# Designing a minibinder against adenosylcobinamide kinase

The starting design is a 68-residue, three-helix minibinder that lies against adenosylcobinamide kinase from Bacillaceae, mainly through its second and third helices. All structures and outcomes here are computed predictions, untested by experiment.

Target sequence: MLTFISGGARSGKSSFGEKLALESYRNHIRGKLYYIATSMPADDEMKERIIRHRKDRGGEWQTIEAPIEVKPCLNQIEKGSTVLVDCLTVWLSNRLYIDQAGWETITQEVSGWIQAASRRHLCLYLVSNDINEGMPASADSVASYIYMLEQLHQQLISASEEVYQVIAGLPVKWKDD

Starting design: SIEDLLDESDDLADQFDDEDAKKNAKKLVKKYRKKLDKIEAENDEEKYKKLENDIIAVYIFLLVELDD

Backbone model:
Amino acid sequence: MLTFISGGARSGKSSFGEKLALESYRNHIRGKLYYIATSMPADDEMKERIIRHRKDRGGEWQTIEAPIEVKPCLNQIEKGSTVLVDCLTVWLSNRLYIDQAGWETITQEVSGWIQAASRRHLCLYLVSNDINEGMPASADSVASYIYMLEQLHQQLISASEEVYQVIAGLPVKWKDD
Amino acid sequence: SIEDLLDESDDLADQFDDEDAKKNAKKLVKKYRKKLDKIEAENDEEKYKKLENDIIAVYIFLLVELDD
């Protein structure tokens, strides 16, 4: 089962994703509850201080750091588990700018996440950012990134059973299959 | 332009509520602005392209971290 969650900066989309995943896990306890962090561990002291304190999410959560290798994690997680990936936006940045993956490889990997979740009966929650039209001054410098992210959003919206957009702390459900 | 992206990154840094996070976000943007000035003086296209990618990654990092 796949749920896609998007929102802008300061929207509360990550907190909403955590709430949804935890509620799903508690209602249908099977496997474990995983948080997959796509943020790199601090590679710069200033970035470390910008990252909010990584608070204990509670004893139910298992945290995995996977800035690049999300698909291998999904293939090793216990069958029926609930999984929150936070976030697609940083994962795409990592794939493009750290290891310079090709676009076809990136789209096939995202398809691989969907297929892994289906095969392993995972409840998969994906969080991403809405970074379009709010940034016209930077459009030339990041236009290809925005285009690629929007293409991944379309792929995930099409494949997801549920789709939410979080606006100013308020979730709006756009799709319920 | 890359300078526009740094200006927008600085605007994102100003939006942090936590004063320690804001201070370090502004330092991060200032660090990359200094790198850009130095590389433009060197006129090295390969180093410029690498720095451009690093600055895009900084912008995306700040954008995502504002959610928290």

The binder's helix 2 rests on target Met46 and Ile50. Along its helix 3, Ile60 meets target Ser93 and Tyr145, Phe61 meets target Ile50 and Ile51, and Val64 meets target Cys87, Thr89 and Val90. Binder Asp17 and Asp67 form salt bridges with target Arg10 and Lys13, respectively.

Each variant is compared with its parent, the best design so far. Residues belong to the binder unless marked as the target's. Because mutations arrive together, explanations for any one are inferences.

1. Checked in silico, valine in place of Leu28 with methionine in place of Phe61 looks like a wash. On helix 2, the shorter Val28 keeps target Met46 but loses target Lys47 and Ile50. Met61 trades the ring's partners for target Ser39, Met46 and Val90, perhaps offsetting the losses. The parent stays.

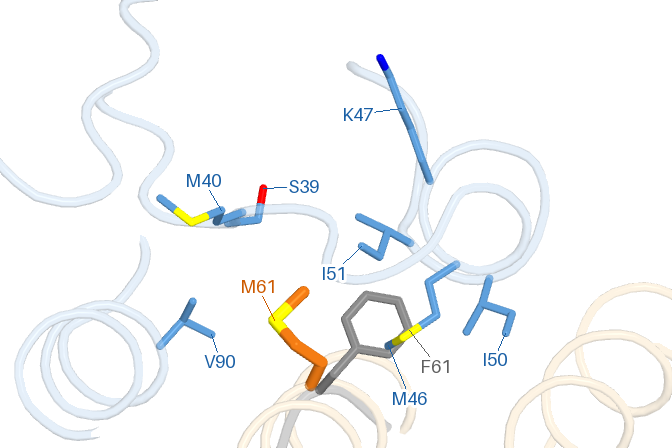
Methionine in place of Phe61 near target Ser39, Met46 and Val90, with the old side chain gray, the new one orange and the target's residues blue. Each close-up shows one of several predicted models, with close polar atoms joined by dashes; the text goes by what most predictions agree on, which may be fewer bonds.

2. My read on serine in place of Ala21 with tryptophan in place of Phe61 is a probable gain in predicted affinity. Trp61 retains target Lys47, Ile50 and Ile51 and adds target Val90, suggesting that the larger ring fills this mostly hydrophobic site better. Position 21, on helix 2, still only grazes the target. Both mutations carry forward.

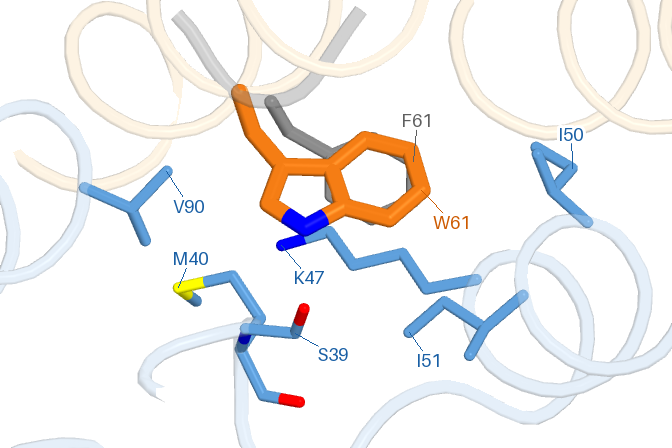
Tryptophan in place of Phe61, with target Lys47, Ile50, Ile51 and Val90.

3. Tyrosine in place of Leu63 with asparagine in place of Asp67 is likely an improvement in predicted binding. Leu63 touches target Ile131 and Met135; Tyr63 lies along the target loop from Gly134 to Pro136 and hydrogen-bonds to its backbone. That may outweigh the salt bridge to target Lys13 that neutral Asn67 gives up. This variant becomes the parent.

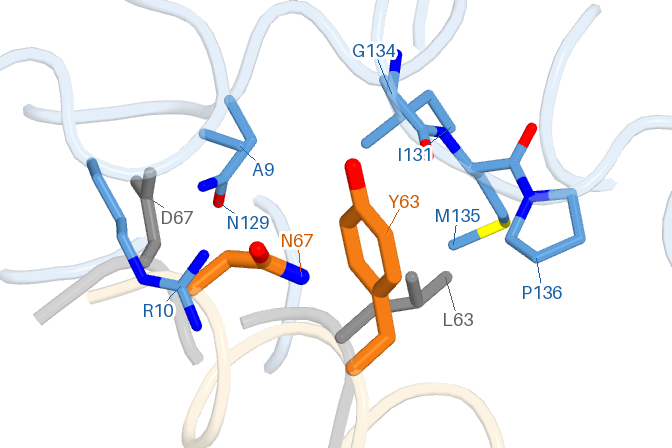
Tyrosine in place of Leu63 and asparagine in place of Asp67, with target Ala9, Arg10 and Met135.

4. In the model, threonine in place of Leu5, tryptophan in place of Val58 and arginine in place of Asn67 render the binder far less sticky. Thr5, on helix 1, gains a hydrogen bond to target Ser138, and Arg67 keeps the old contacts. Position 58 switches from target Met40 to Met46, while three helix 2 residues lose target Ile50, possibly displaced by tryptophan's bulk. The parent stays.

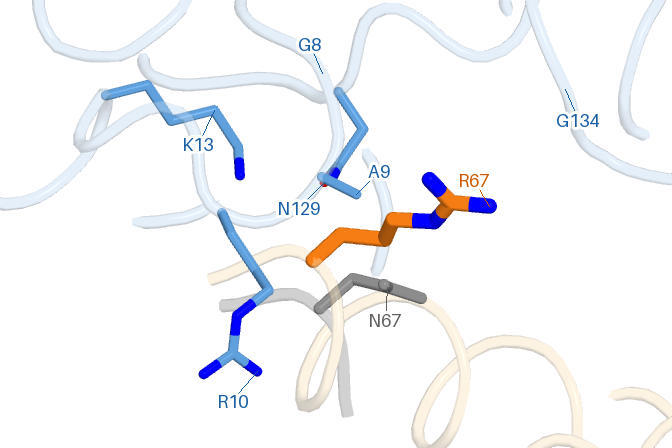
Arginine in place of Asn67, with target Ala9, Arg10 and Lys13.

5. I flag valine in place of Glu8 with histidine in place of Phe16 as probably looser than the parent in the prediction. Val8 touches target Pro136 but cannot keep the hydrogen bond to target Ser138. In the loop after helix 1, the more polar His16 loses target Ile50 and Arg52, and the binder shifts position. Neither mutation is kept.

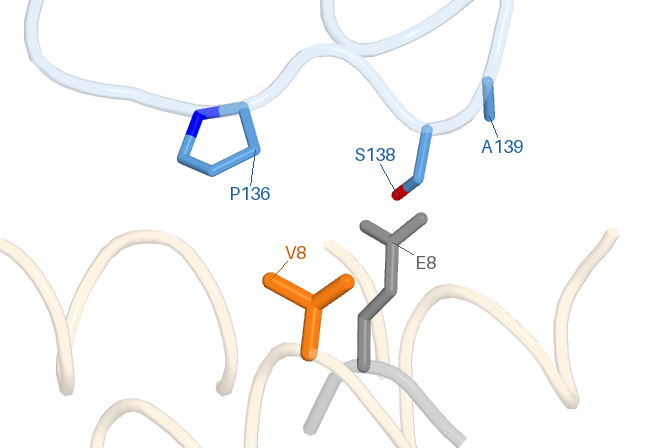
Valine in place of Glu8, with target Pro136, Ser138 and Ala139.

6. Checked computationally, phenylalanine in place of Ser21 with glutamate in place of Asn24 looks like a downgrade. In this parent, Ser21 hydrogen-bonds to the backbone of target Ile50; Phe21 has no hydroxyl and lies against target Met46 instead. Glu24 keeps target Arg49 but approaches target Glu45, where like charges may repel. The parent stays.

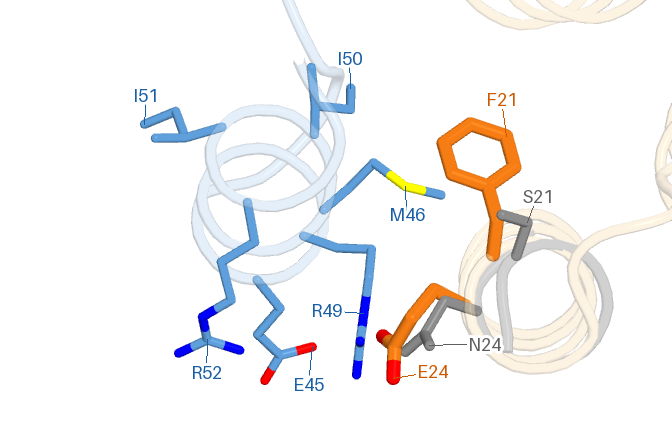
Phenylalanine in place of Ser21 and glutamate in place of Asn24, with target Glu45, Met46, Arg49 and Ile50.

7. My read on aspartate in place of Asn24, leucine in place of Ala57 and tyrosine in place of Leu62 is a large loss in predicted affinity. Asp24 leaves target Arg49 for a salt bridge with target Arg52, and Tyr62 finds no lasting partner. Leu57 reaches beyond target Ile98 to target Ser93 and Tyr97, but the binder moves and sheds contacts with target Ile50, which suggests crowding. All three are dropped.

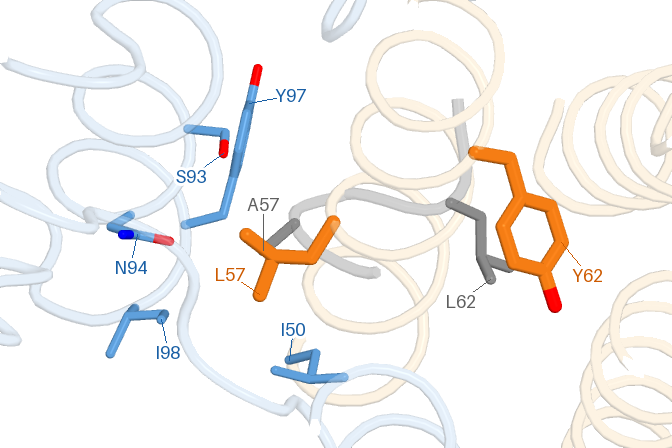
Leucine in place of Ala57 and tyrosine in place of Leu62, with target Ile50, Ser93, Tyr97 and Ile98.

8. Isoleucine in place of Trp61 with glutamine in place of Asp68 is likely a setback for modelled binding. The smaller, branched Ile61 gains target Pro41 but no longer reaches target Lys47 or Ile51. At the C-terminus, Gln68 removes a negative charge near target Asp86 but loses the hydrogen bond to target Ser14. The parent stays.

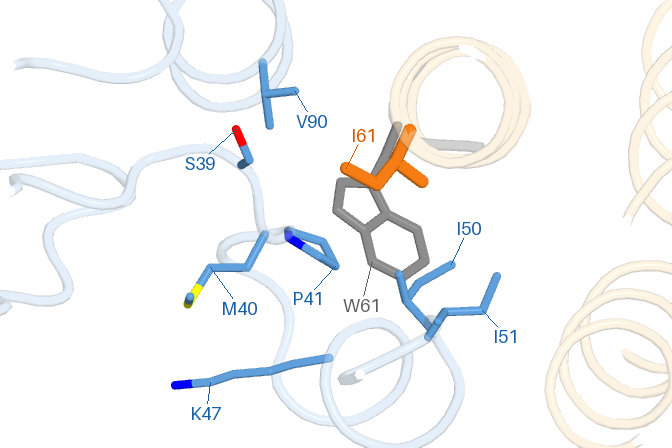
Isoleucine in place of Trp61, with target Met40, Pro41, Ile50 and Val90.

9. As modelled, glutamate in place of Asn53, arginine in place of Tyr59 and valine in place of Glu65 make the binder much less sticky. On helix 3, Glu53 and Arg59 add hydrogen bonds to target Gln100 and Pro136, respectively, while position 65 remains marginal. However, Arg59 loses target Val142, and its charge may suit this nonpolar patch poorly. Asn67 also loses its backbone bond to target Arg10. None is kept.

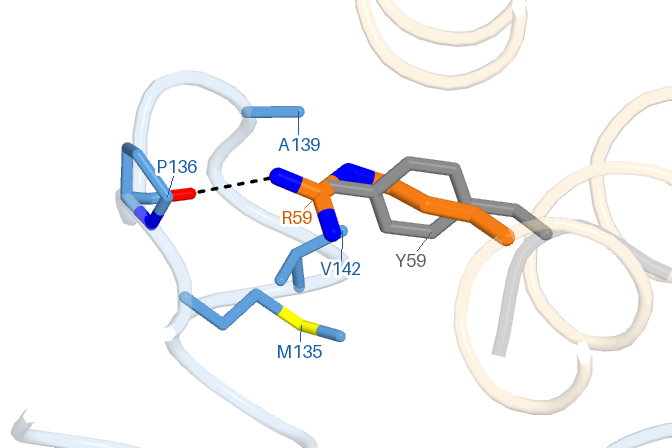
Arginine in place of Tyr59, with target Met135, Pro136 and Val142.

10. I flag glutamine in place of Glu8, isoleucine in place of Leu28 and threonine in place of Ile56 as predicted to bind more loosely. Gln8 preserves the bond to target Ser138, but Ile28 loses target Ile50, as do Phe16 and Ala25. Thr56 adds a hydrogen bond to target Ser141 yet offers target Tyr97 less hydrophobic surface, which may also cost something. The parent stays.

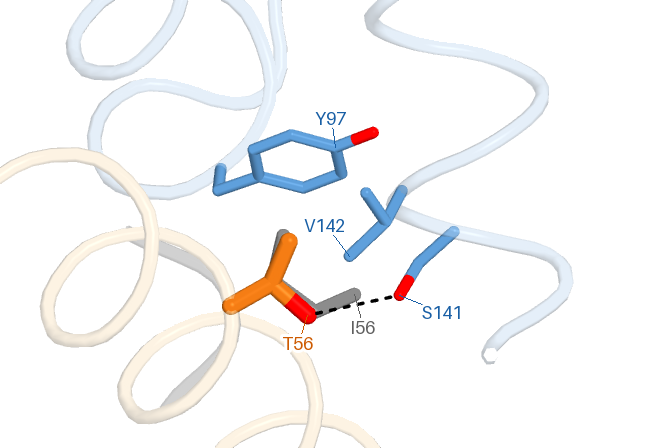
Threonine in place of Ile56, with target Tyr97, Ser141 and Val142.

11. Checked in silico, phenylalanine in place of both Tyr59 and Tyr63, with isoleucine in place of Leu66, looks like an even trade. Both rings still lie against target Met135. Hydrogen bonds from position 63 to that residue and from position 66 to target Arg52 disappear, suggesting that ring packing matters more than these bonds. The parent stays.

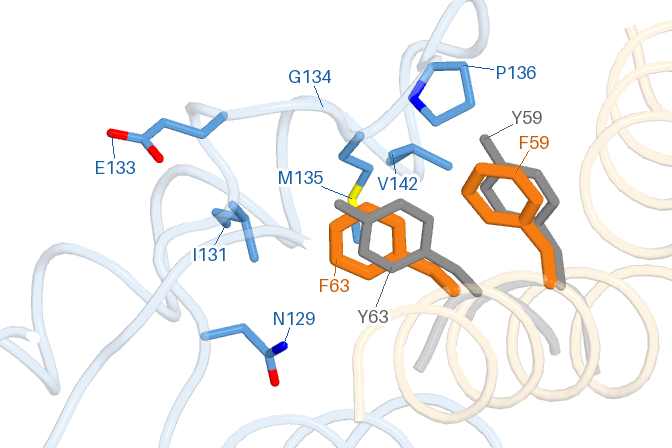
Phenylalanine in place of Tyr59 and Tyr63, with target Ile131, Met135, Pro136 and Val142.

12. I read glutamine in place of Phe16 with glutamate in place of Tyr63 as a probable loss in computed affinity. Gln16 lets go of target Ile50 and Arg52, and Glu63 merely brushes target Gly134 in the loop that tyrosine covers. Flexible polar side chains apparently cannot replace this pair of rings. Both mutations are dropped.

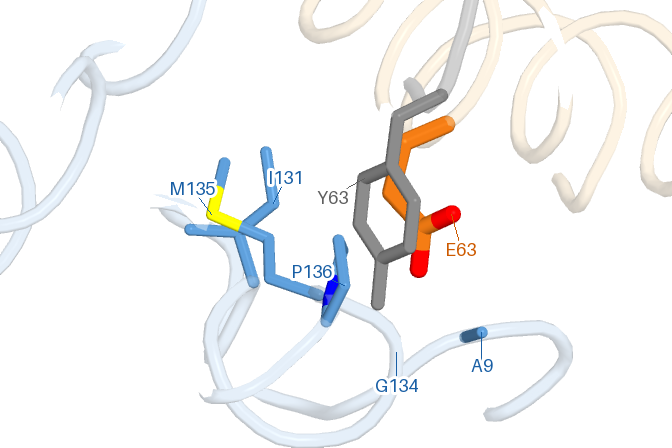
Glutamate in place of Tyr63, with target Gly134, Met135 and Pro136.

13. Tyrosine in place of Phe16 with tryptophan in place of Asn53 is likely a wash for predicted binding. Tyr16 keeps target Ile50 and Arg52, consistent with a site that accepts either six-membered ring. Trp53 stays on target Tyr97 and adds target Gln100 without evident benefit. The parent stays.

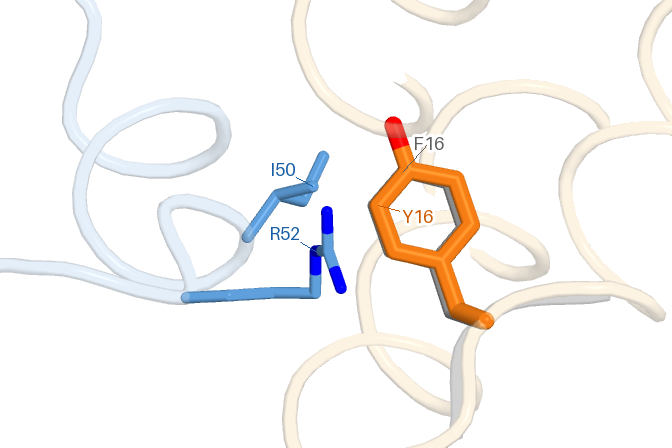
Tyrosine in place of Phe16, with target Ile50 and Arg52.

14. In the model, tyrosine in place of Leu28, threonine in place of Ile56 and phenylalanine in place of Leu62 leave the binder less sticky. Tyr28 keeps leucine's partners, Thr56 again bonds to target Ser141, and Phe62 settles against target Ile50. Yet Ala25 loses that residue, Ser21 loses its hydrogen bond, and Trp61 loses target Val90, so the added rings may disturb existing packing. None is kept.

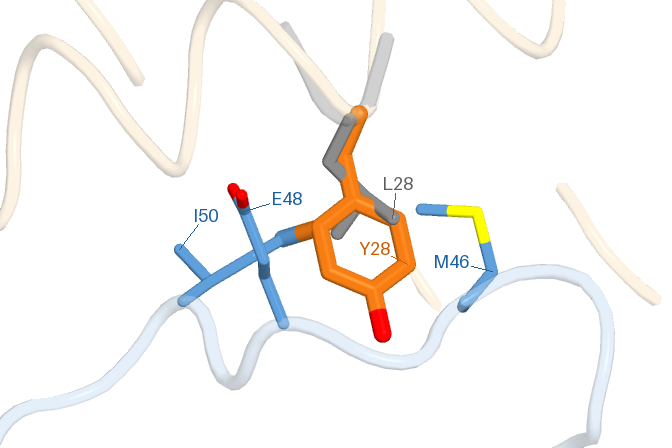
Tyrosine in place of Leu28, with target Met46, Glu48 and Ile50.

15. I flag valine in place of Ala57, alanine in place of Leu66 and asparagine in place of Asp68 as probably tighter in the prediction. Val57 keeps target Ile98 and adds target Met40 and Tyr97, plausibly fitting where leucine is too large. Asn68 preserves the bond to target Ser14, meets target Arg54 and removes the like charge near target Asp86. Ala66 gives up a backbone bond to target Arg52, while Gln15 and Asp17 regain target Arg10. All three carry forward.

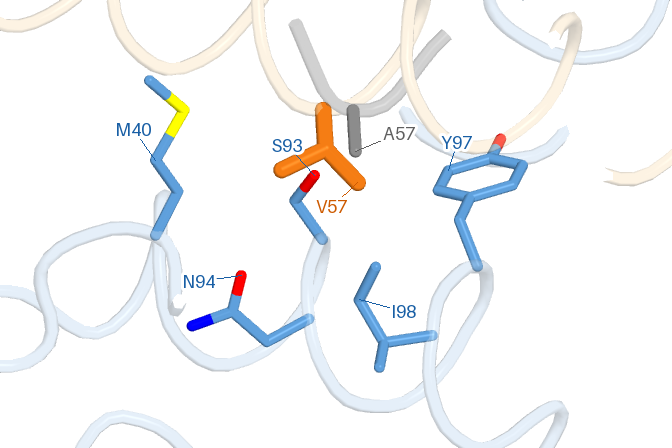
Valine in place of Ala57, with target Met40, Tyr97 and Ile98.

16. Checked computationally, valine in place of Asn24, arginine in place of Asn53 and isoleucine in place of Tyr63 look like a large downgrade. Val24 swaps target Arg49 for target Glu45, while Arg53 keeps target Tyr97 and adds target Gln100. Ile63 holds target Met135 but loses target Ile131 and Gly134, again suggesting that this loop suits a broad ring. The parent stays.

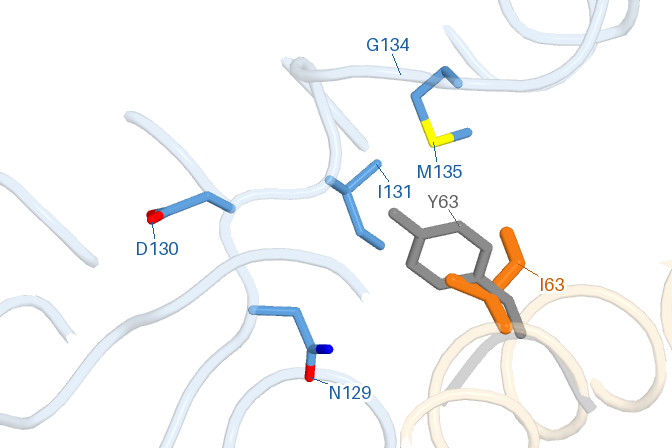
Isoleucine in place of Tyr63, with target Ile131, Gly134 and Met135.

17. My read on glutamate in place of Asp4 with aspartate in place of Glu8 is probably no real difference in predicted affinity. Both helix 1 mutations conserve charge. Position 4 still only skims target Ser138, and Asp8 keeps the hydrogen bond to it while losing target Pro136. The parent stays.

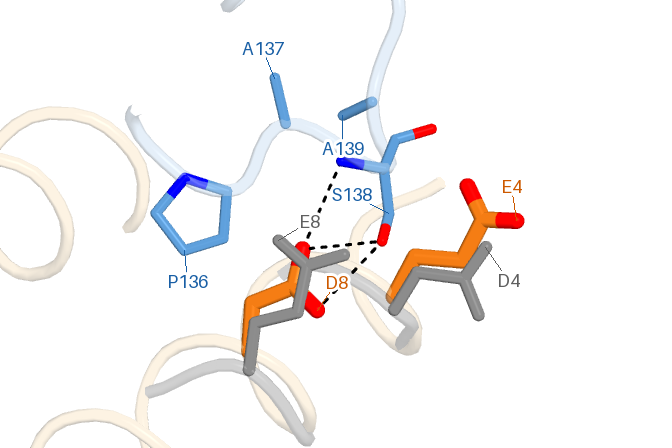
Glutamate in place of Asp4 and aspartate in place of Glu8, with target Pro136 and Ser138.

The best design overall is variant 15, which is predicted to bind far better than the start and has a confidently modelled interface. Its accumulated mutations give it Ser21, Val57, Trp61, Tyr63, Ala66, Asn67 and Asn68.

Final design: SIEDLLDESDDLADQFDDEDSKKNAKKLVKKYRKKLDKIEAENDEEKYKKLENDIIVVYIWLYVEANN

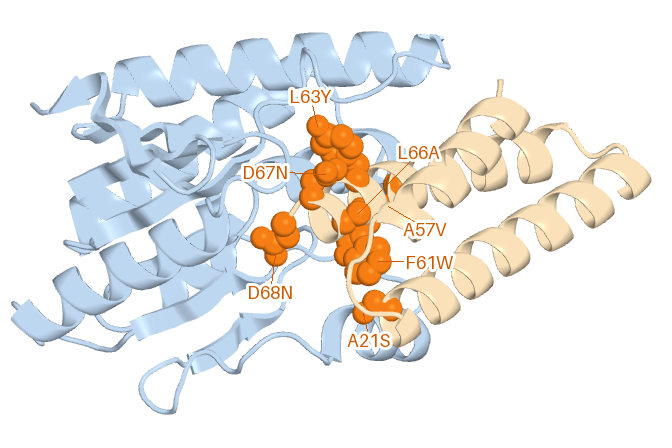
The final complex, with the target pale blue, the binder pale orange and side chains that differ from the start as orange spheres.

For this target, the predictions favor a hydrophobic face on helix 3. That means tryptophan at 61 between target Ile50 and Val90, aromatic rings at 59 and 63 beside target Met135, isoleucine at 56 and a compact valine at 57 against target Tyr97. Ile60 and Val64 complete the face, though neither is varied.

Around that core, they favor phenylalanine or tyrosine at 16 and a small serine at 21 against target Ile50, with asparagine retained at 24. Neutral asparagines at 67 and 68 accompany gains while keeping hydrogen bonds to target Arg10 and Ser14.

With the caution that no mutation is tested alone, the predictions argue against charged replacements for the rings at 59 and 63, threonine at 56, and bulky side chains at 21, 57 or 58. Weaker-ranked variants often gain a local contact while losing several around target Ile50, so judge each mutation by the whole interface.